Scientist: The target is the multiple antibiotic resistance protein MarR from Frondihabitans: MKNVQTTDGATPDLDALVAAYSALQRQNVRITTMAAEHFSIGPTDLRALMYAAWNVHLTPKQLADSLELTTGATTSLIDRVDRAGLLERRPHPTDRRSVTLELTDLGREAVDFVTQTYRAAFVDALPASDHVAIARALRLIAGSLETILTTAPGDVRAEGEGS

The starting minibinder is: SPPTLKEVYERVVELLGRIPGFQKAAAFLERSYKRYEKNGKKPDLARMLIAIAKYPLKEALAKLEEEGDEDNEEDKEEIKKLIEQLSAL

Backbone model:
Amino acid sequence: MKNVQTTDGATPDLDALVAAYSALQRQNVRITTMAAEHFSIGPTDLRALMYAAWNVHLTPKQLADSLELTTGATTSLIDRVDRAGLLERRPHPTDRRSVTLELTDLGREAVDFVTQTYRAAFVDALPASDHVAIARALRLIAGSLETILTTAPGDVRAEGEGS
Amino acid sequence: SPPTLKEVYERVVELLGRIPGFQKAAAFLERSYKRYEKNGKKPDLARMLIAIAKYPLKEALAKLEEEGDEDNEEDKEEIKKLIEQLSAL
Repeated sequence: MKNVQTTDGATPDLDALVAAYSALQRQNVRITTMAAEHFSIGPTDLRALMYAAWNVHLTPKQLADSLELTTGATTSLIDRVDRAGLLERRPHPTDRRSVTLELTDLGREAVDFVTQTYRAAFVDALPASDHVAIARALRLIAGSLETILTTAPGDVRAEGEGS
Repeated sequence: SPPTLKEVYERVVELLGRIPGFQKAAAFLERSYKRYEKNGKKPDLARMLIAIAKYPLKEALAKLEEEGDEDNEEDKEEIKKLIEQLSAL
């Protein structure tokens, strides 16, 4: 099976990695969209439920920051998923002026539908011996992207003031 | 004729519901199928339902094989059959 690649000496391995990641992200978008449709919500609504599943005592402010939404858009989202019976507001355990966003049983079911789909795909596509190494690589990539995104935004604002 | 997704899912739910440690998976799969049915049986969702059923079946099979109890041989054979039927849909 060596030499089935007859012409690819011009394509760097890094370009192939970026293309593979892009293909994976397209499937993630499709899975999220279909799961959201299955539960009659929008894809951003489903992402909010996922944040609530992974963050103890998630507050509306934390959700707004995580989704990069305004306060008003976040309130509208929370009202929508609350009306759908997927999420509810509860008193914050240590700050009675605040609320936490808690999954209902149905909201947990929506999260589980997504995570079980990903688990099935990973088990089908990858031997178990690769799971730890791949998880580590993905965490390193996510961390690097976060570092890039937290580069000082003041430089960007100063450039915009010259308009 | 080959079994339908509904017939296979009903068997999967029944089987997992009586294997210790898999009752929650059975309930989840049952609710997932009912929602799919209520929402018009969309073909792309059928593919997701097939995938999410195979994983707990494979886990249940691995558990029964690890136990080595000859009394569970019928369940092991049914799990293998259900995985094959899901794969053929």

All structures here, and all verdicts on whether binding rises, falls or holds, are computed rather than measured.

The first round is K41G, at a binder loop lysine with no lasting target contact. Briefly, how does it change predicted binding?

Colleague: It boosts predicted binding, and this variant becomes the current lead. Glycine makes no lasting contact either, so the interface doesn't explain the gain. Its backbone freedom may suit the turn.

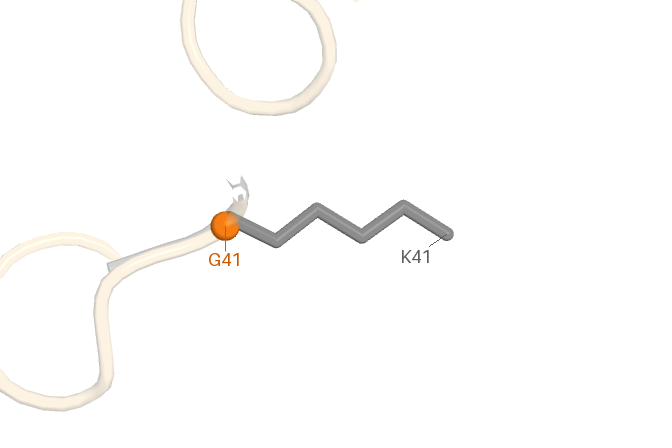
K41G is shown with no target residue near enough to draw; close-ups use gray for the old side chain, orange for the new and blue for target residues. The close-ups each come from a single predicted structure, whose polar contacts are dashed; some don't hold up in repeat predictions, and the text doesn't count them.

Scientist: The binder's D44, in helix 3, rests against target M34. Do you think D44E pushes predicted affinity up or down?

Colleague: Neither, it seems, so the current lead stands. Glutamate also meets M34, and its extra carbon apparently adds little.

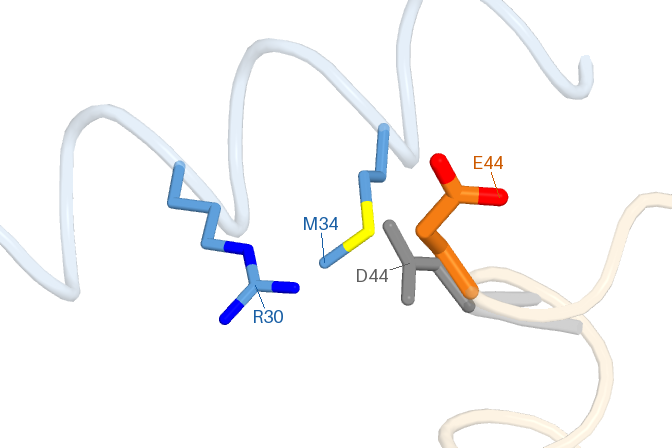
D44E is shown with target R30 and M34.

Scientist: In the same binder helix, L49 grazes target F113. Where does L49K stand relative to the current lead?

Colleague: Far behind in predicted binding, so it is dropped. No reliable bound arrangement emerges, leaving no contacts to interpret. A charge may be costly where leucine offered a nonpolar surface.

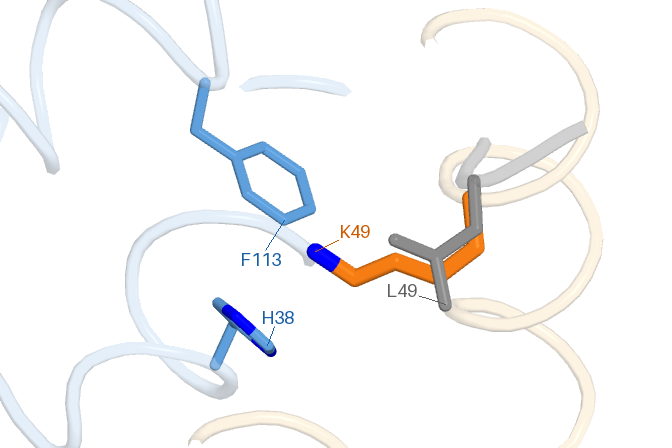
L49K is shown with target H38 and F113.

Scientist: The binder's A51, also in helix 3, just brushes target A120. True or false: A51Q is predicted to cost some binding.

Colleague: True, binding is predicted to fall, and alanine stays. Glutamine makes only the same faint contact. Its length may be awkward here, though the contacts don't show why.

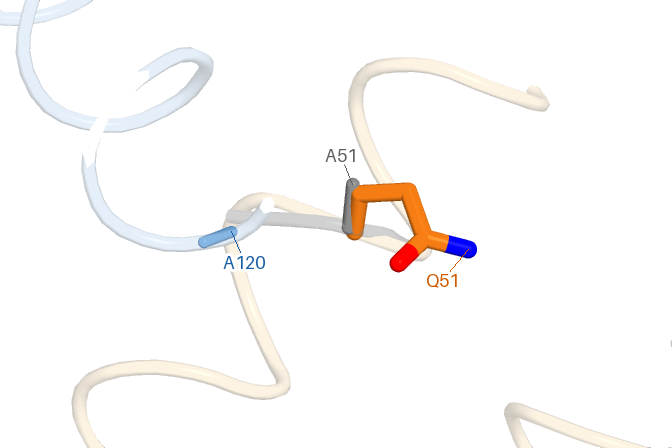
A51Q is shown with target A120.

Scientist: Next come D44E, L45I and Q85K together. In binder helix 3, D44 touches target M34, and L45 touches target M34 and H38. Q85, in helix 4, has no persistent target contact. Is this variant predicted to bind less well than the current lead?

Colleague: No, better binding is predicted, and all three enter the current lead. E44 keeps M34, I45 reaches target F113 as well as M34 and H38, and K85 stays off the interface. Binder K42 loses its packing against target E37. Isoleucine's branched shape may fit this largely nonpolar patch better, and D44E alone was neutral, but no single mutation can take the credit.

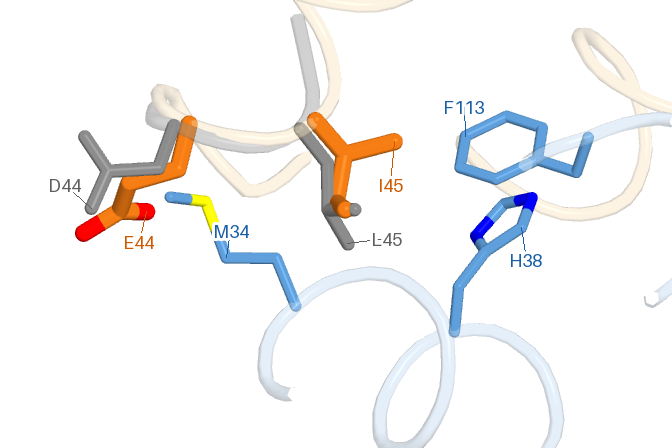
L45I and D44E are shown with target M34, H38 and F113.

Scientist: The binder's P56, in helix 3, has no regular contact with the target. True or false: P56N is modelled as binding less tightly than the current lead.

Colleague: False; it is predicted to bind much more tightly and becomes the current lead. Asparagine forms a hydrogen bond with target Q116. Removing proline, which lacks a backbone amide hydrogen, may also ease the helix. This round cannot separate those effects.

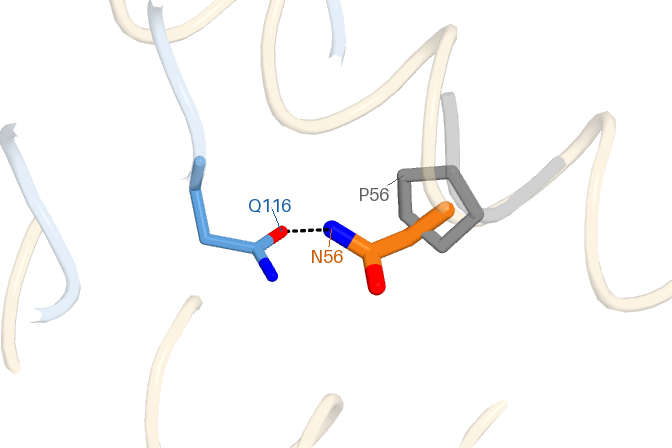
P56N is shown with target Q116.

Scientist: Back to the binder's A51 and its light touch on target A120. What does A51S do?

Colleague: It leaves predicted binding as it is, and the current lead keeps alanine. Serine skims A120 in the same way. Given the result with glutamine, small size seems to matter more here than polarity.

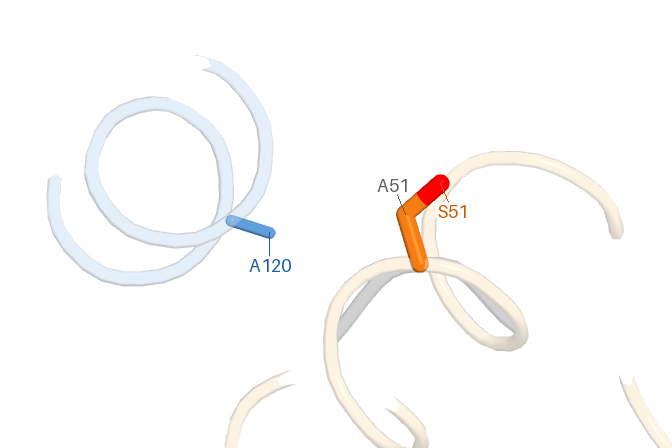
A51S is shown with target A120.

Scientist: The binder's N56 now hydrogen-bonds to target Q116. In your opinion, does N56T move computed affinity up or down?

Colleague: The predictions show no clear movement, so asparagine stays. Threonine only grazes Q116, and binder Y55 loses its contact with that residue. Since the hydrogen bond is dispensable, the earlier gain probably owes more to removing proline.

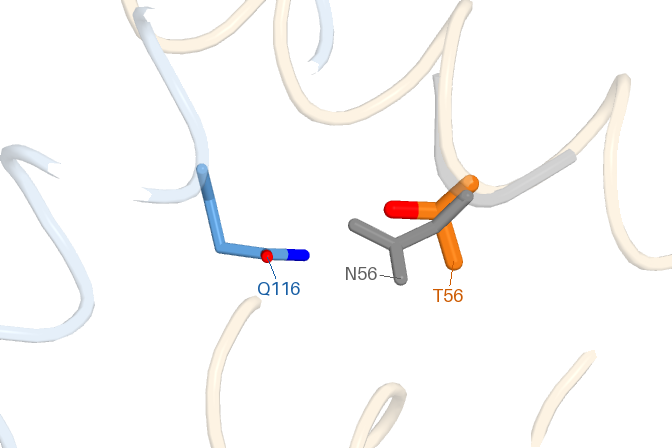
N56T is shown with target Q116.

Scientist: Now R31V, E44G and Y55Q together. R31, in binder helix 2, lies against target E109 and forms a salt bridge with it. E44 touches target M34, while Y55, in helix 3, covers target Q116, R119, A120 and V123. Where does this variant stand?

Colleague: Far behind the current lead in the predictions, so none is kept. V31 touches E109 without the salt bridge, G44 hardly reaches M34, and Q55 retains only A120 and V123. Binder L49 settles against target F113 and binder E59 pairs with R119, apparently without compensating. All three side chains shrink, but this round cannot apportion the loss.

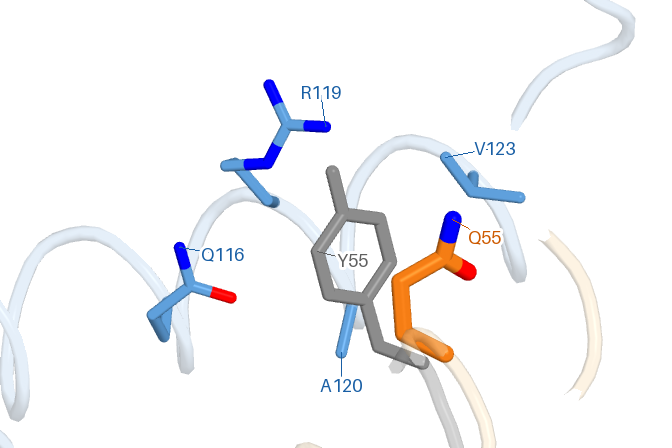
Y55Q is shown with target Q116, R119, A120 and V123.

Scientist: Take the binder's R31 alone, with its salt bridge to target E109. True or false: R31W is expected to cost binding.

Colleague: True, the predicted loss is large, and arginine stays. Tryptophan touches target L106 and E109 but cannot pair charges. Binder N39 gains a hydrogen bond to target H38, while binder I45 loses target M34. A rigid, neutral ring probably suits this acidic spot poorly and may shift the binder.

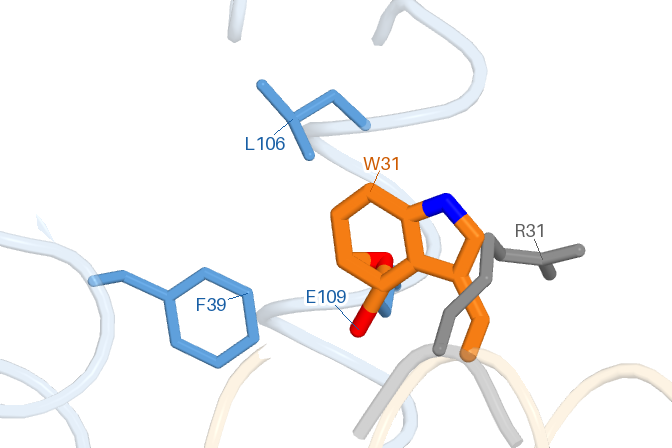
R31W is shown with target F39, L106 and E109.

Scientist: One helical turn along, the binder's R35 lies against target H38 and F39 and also forms a salt bridge with target E109. Is R35M expected to bind less well?

Colleague: Yes, it is predicted to bind more weakly, and it is set aside. Methionine preserves the contacts with both rings, but the salt bridge goes, and binder I45 loses target F113. Arginine seems useful for both its long stem and its charged tip.

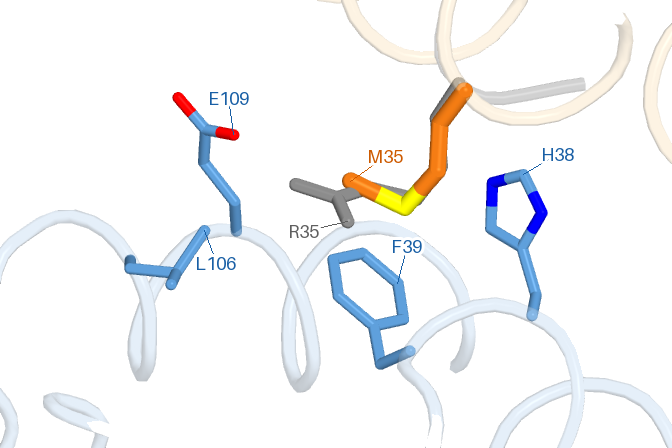
R35M is shown with target H38, F39, L106 and E109.

Scientist: Return to the binder's L49, at the fringe of target F113. True or false: L49F is predicted to bind less tightly than the current lead.

Colleague: True, it is modelled as binding less tightly, so leucine remains. Phenylalanine presses against target H38 and F113, but binder R31 loses its packing against target E109. The ring may be too bulky. Together with the lysine result, this suggests a site for a medium-sized nonpolar residue.

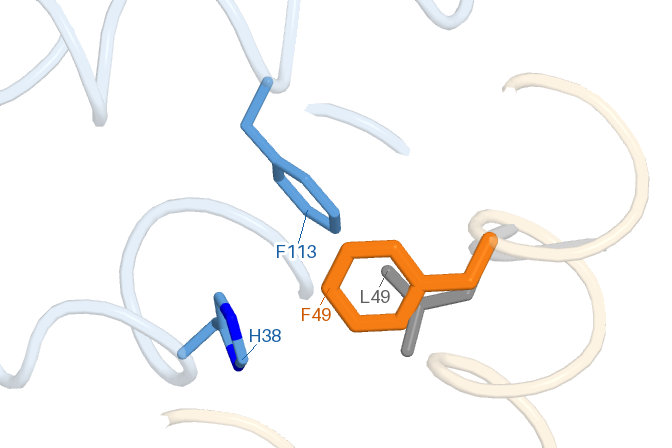
L49F is shown with target H38 and F113.

Scientist: The binder's N72 sits in a loop without sustained target contact. Briefly, how does N72D change computed binding?

Colleague: Predicted binding is essentially unchanged, and so is the current lead. Aspartate also stays clear of the target, so its charge probably has little to act on.

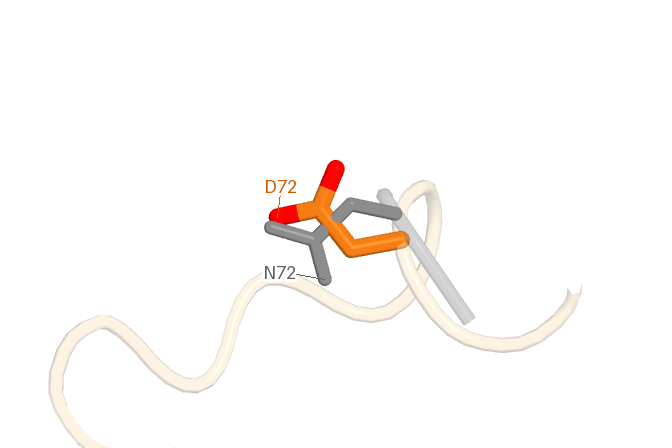
N72D is shown with no target residue near enough to draw.

Scientist: The binder's F28, in helix 2, nestles among target E109, D112, F113 and Q116. Would you say F28W pushes modelled affinity up or down?

Colleague: Down, by prediction, so phenylalanine stays. Tryptophan keeps those contacts except Q116. Binder S32 gains a hydrogen bond to target H38, and binder L49 closes on F113. However, binder R35 loses its salt bridge to E109, and binder N56 its hydrogen bond to Q116. The larger ring seems to disturb the surrounding fit.

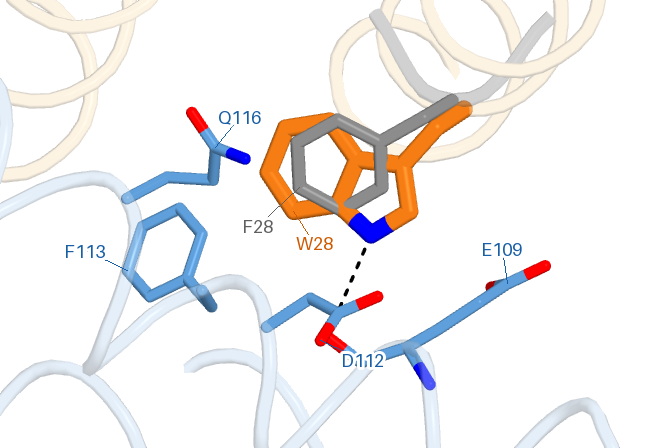
F28W is shown with target E109, D112, F113 and Q116.

Scientist: Nearby in that helix, the binder's S32 lightly touches target H38, E109 and F113. Where does S32Y stand against the current lead?

Colleague: Its predicted binding is far behind, and it is discarded. Tyrosine lies against E109 and F113 and hydrogen-bonds to the F113 backbone. But binder F28 loses F113 and target Q116, and binder R35 loses its salt bridge. Tyrosine probably crowds out neighbors that contribute more than it does.

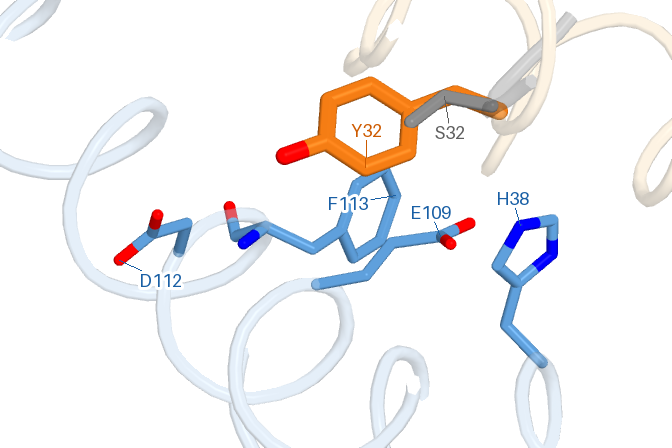
S32Y is shown with target H38, E109, D112 and F113.

Scientist: The binder's Y55 spans target Q116, R119, A120 and V123. True or false: Y55Q by itself is expected to cost binding.

Colleague: True, much predicted binding is lost, and tyrosine is retained. Glutamine holds only A120 and V123, though binder E59 again forms a salt bridge with R119. The broad ring likely covers this stretch of target helix as glutamine cannot. This mutation could account for the earlier triple's loss, though that doesn't show the other two are harmless.

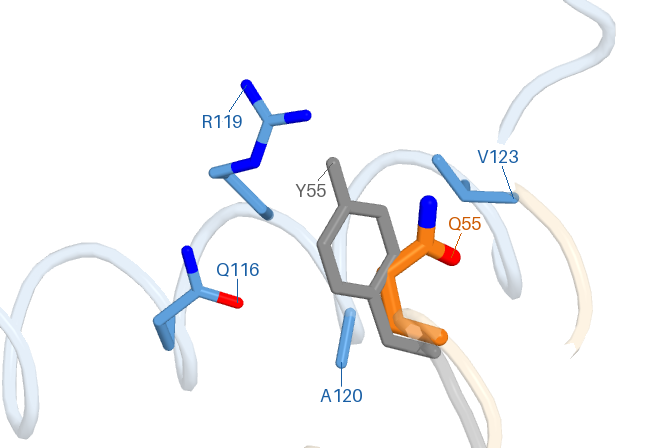
Y55Q is shown with target Q116, R119, A120 and V123.

Scientist: Consider R31K, at the binder arginine that touches and pairs with target E109. Is it predicted to bind less well than the current lead?

Colleague: No, comparable binding is predicted, and the current lead stands. Lysine still lies against E109, without a salt bridge. That bond therefore seems optional, and a flexible, positive side chain, which tryptophan is not, may be enough.

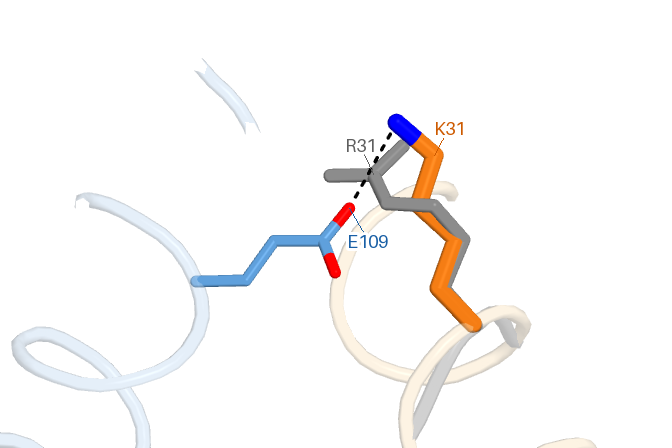
R31K is shown with target E109.

Scientist: Which design comes out best overall?

Colleague: The one carrying K41G, D44E, L45I, P56N and Q85K. It has a confidently modelled interface and is predicted to bind far better than the starting design: SPPTLKEVYERVVELLGRIPGFQKAAAFLERSYKRYEKNGGKPEIARMLIAIAKYNLKEALAKLEEEGDEDNEEDKEEIKKLIEKLSAL

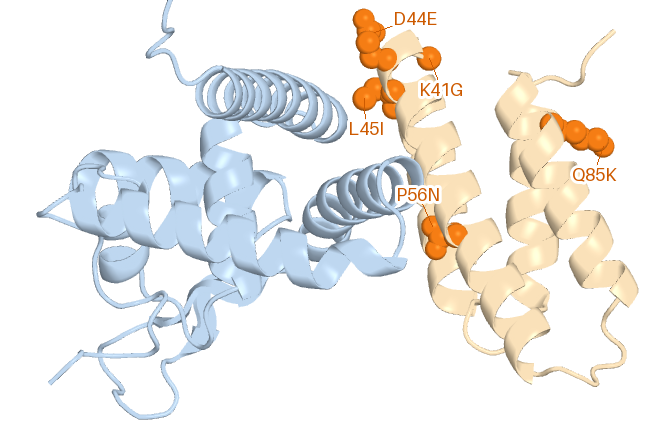
The final complex is shown with the target pale blue, the binder pale orange and side chains that differ from the start as orange spheres.

Scientist: What does this target want from a binder?

Colleague: The predictions favor a nonpolar center, with binder I45, M48 and I52 gathered around target F113 and reaching target I31, M34 and T117, although M48 and I52 were never varied. On the binder, they favor phenylalanine at 28 and tyrosine's broad ring at 55. Beside target E109, they favor arginine or lysine at binder position 31 and arginine at 35, where it also meets target H38 and F39.

Elsewhere on the binder, they favor small residues at 32 and 51, leucine at 49, glycine at loop position 41, and asparagine or threonine instead of proline at 56. They argue against a charge at 49 and larger rings at 28, 31, 32 or 49, where new contacts repeatedly come at the expense of existing ones.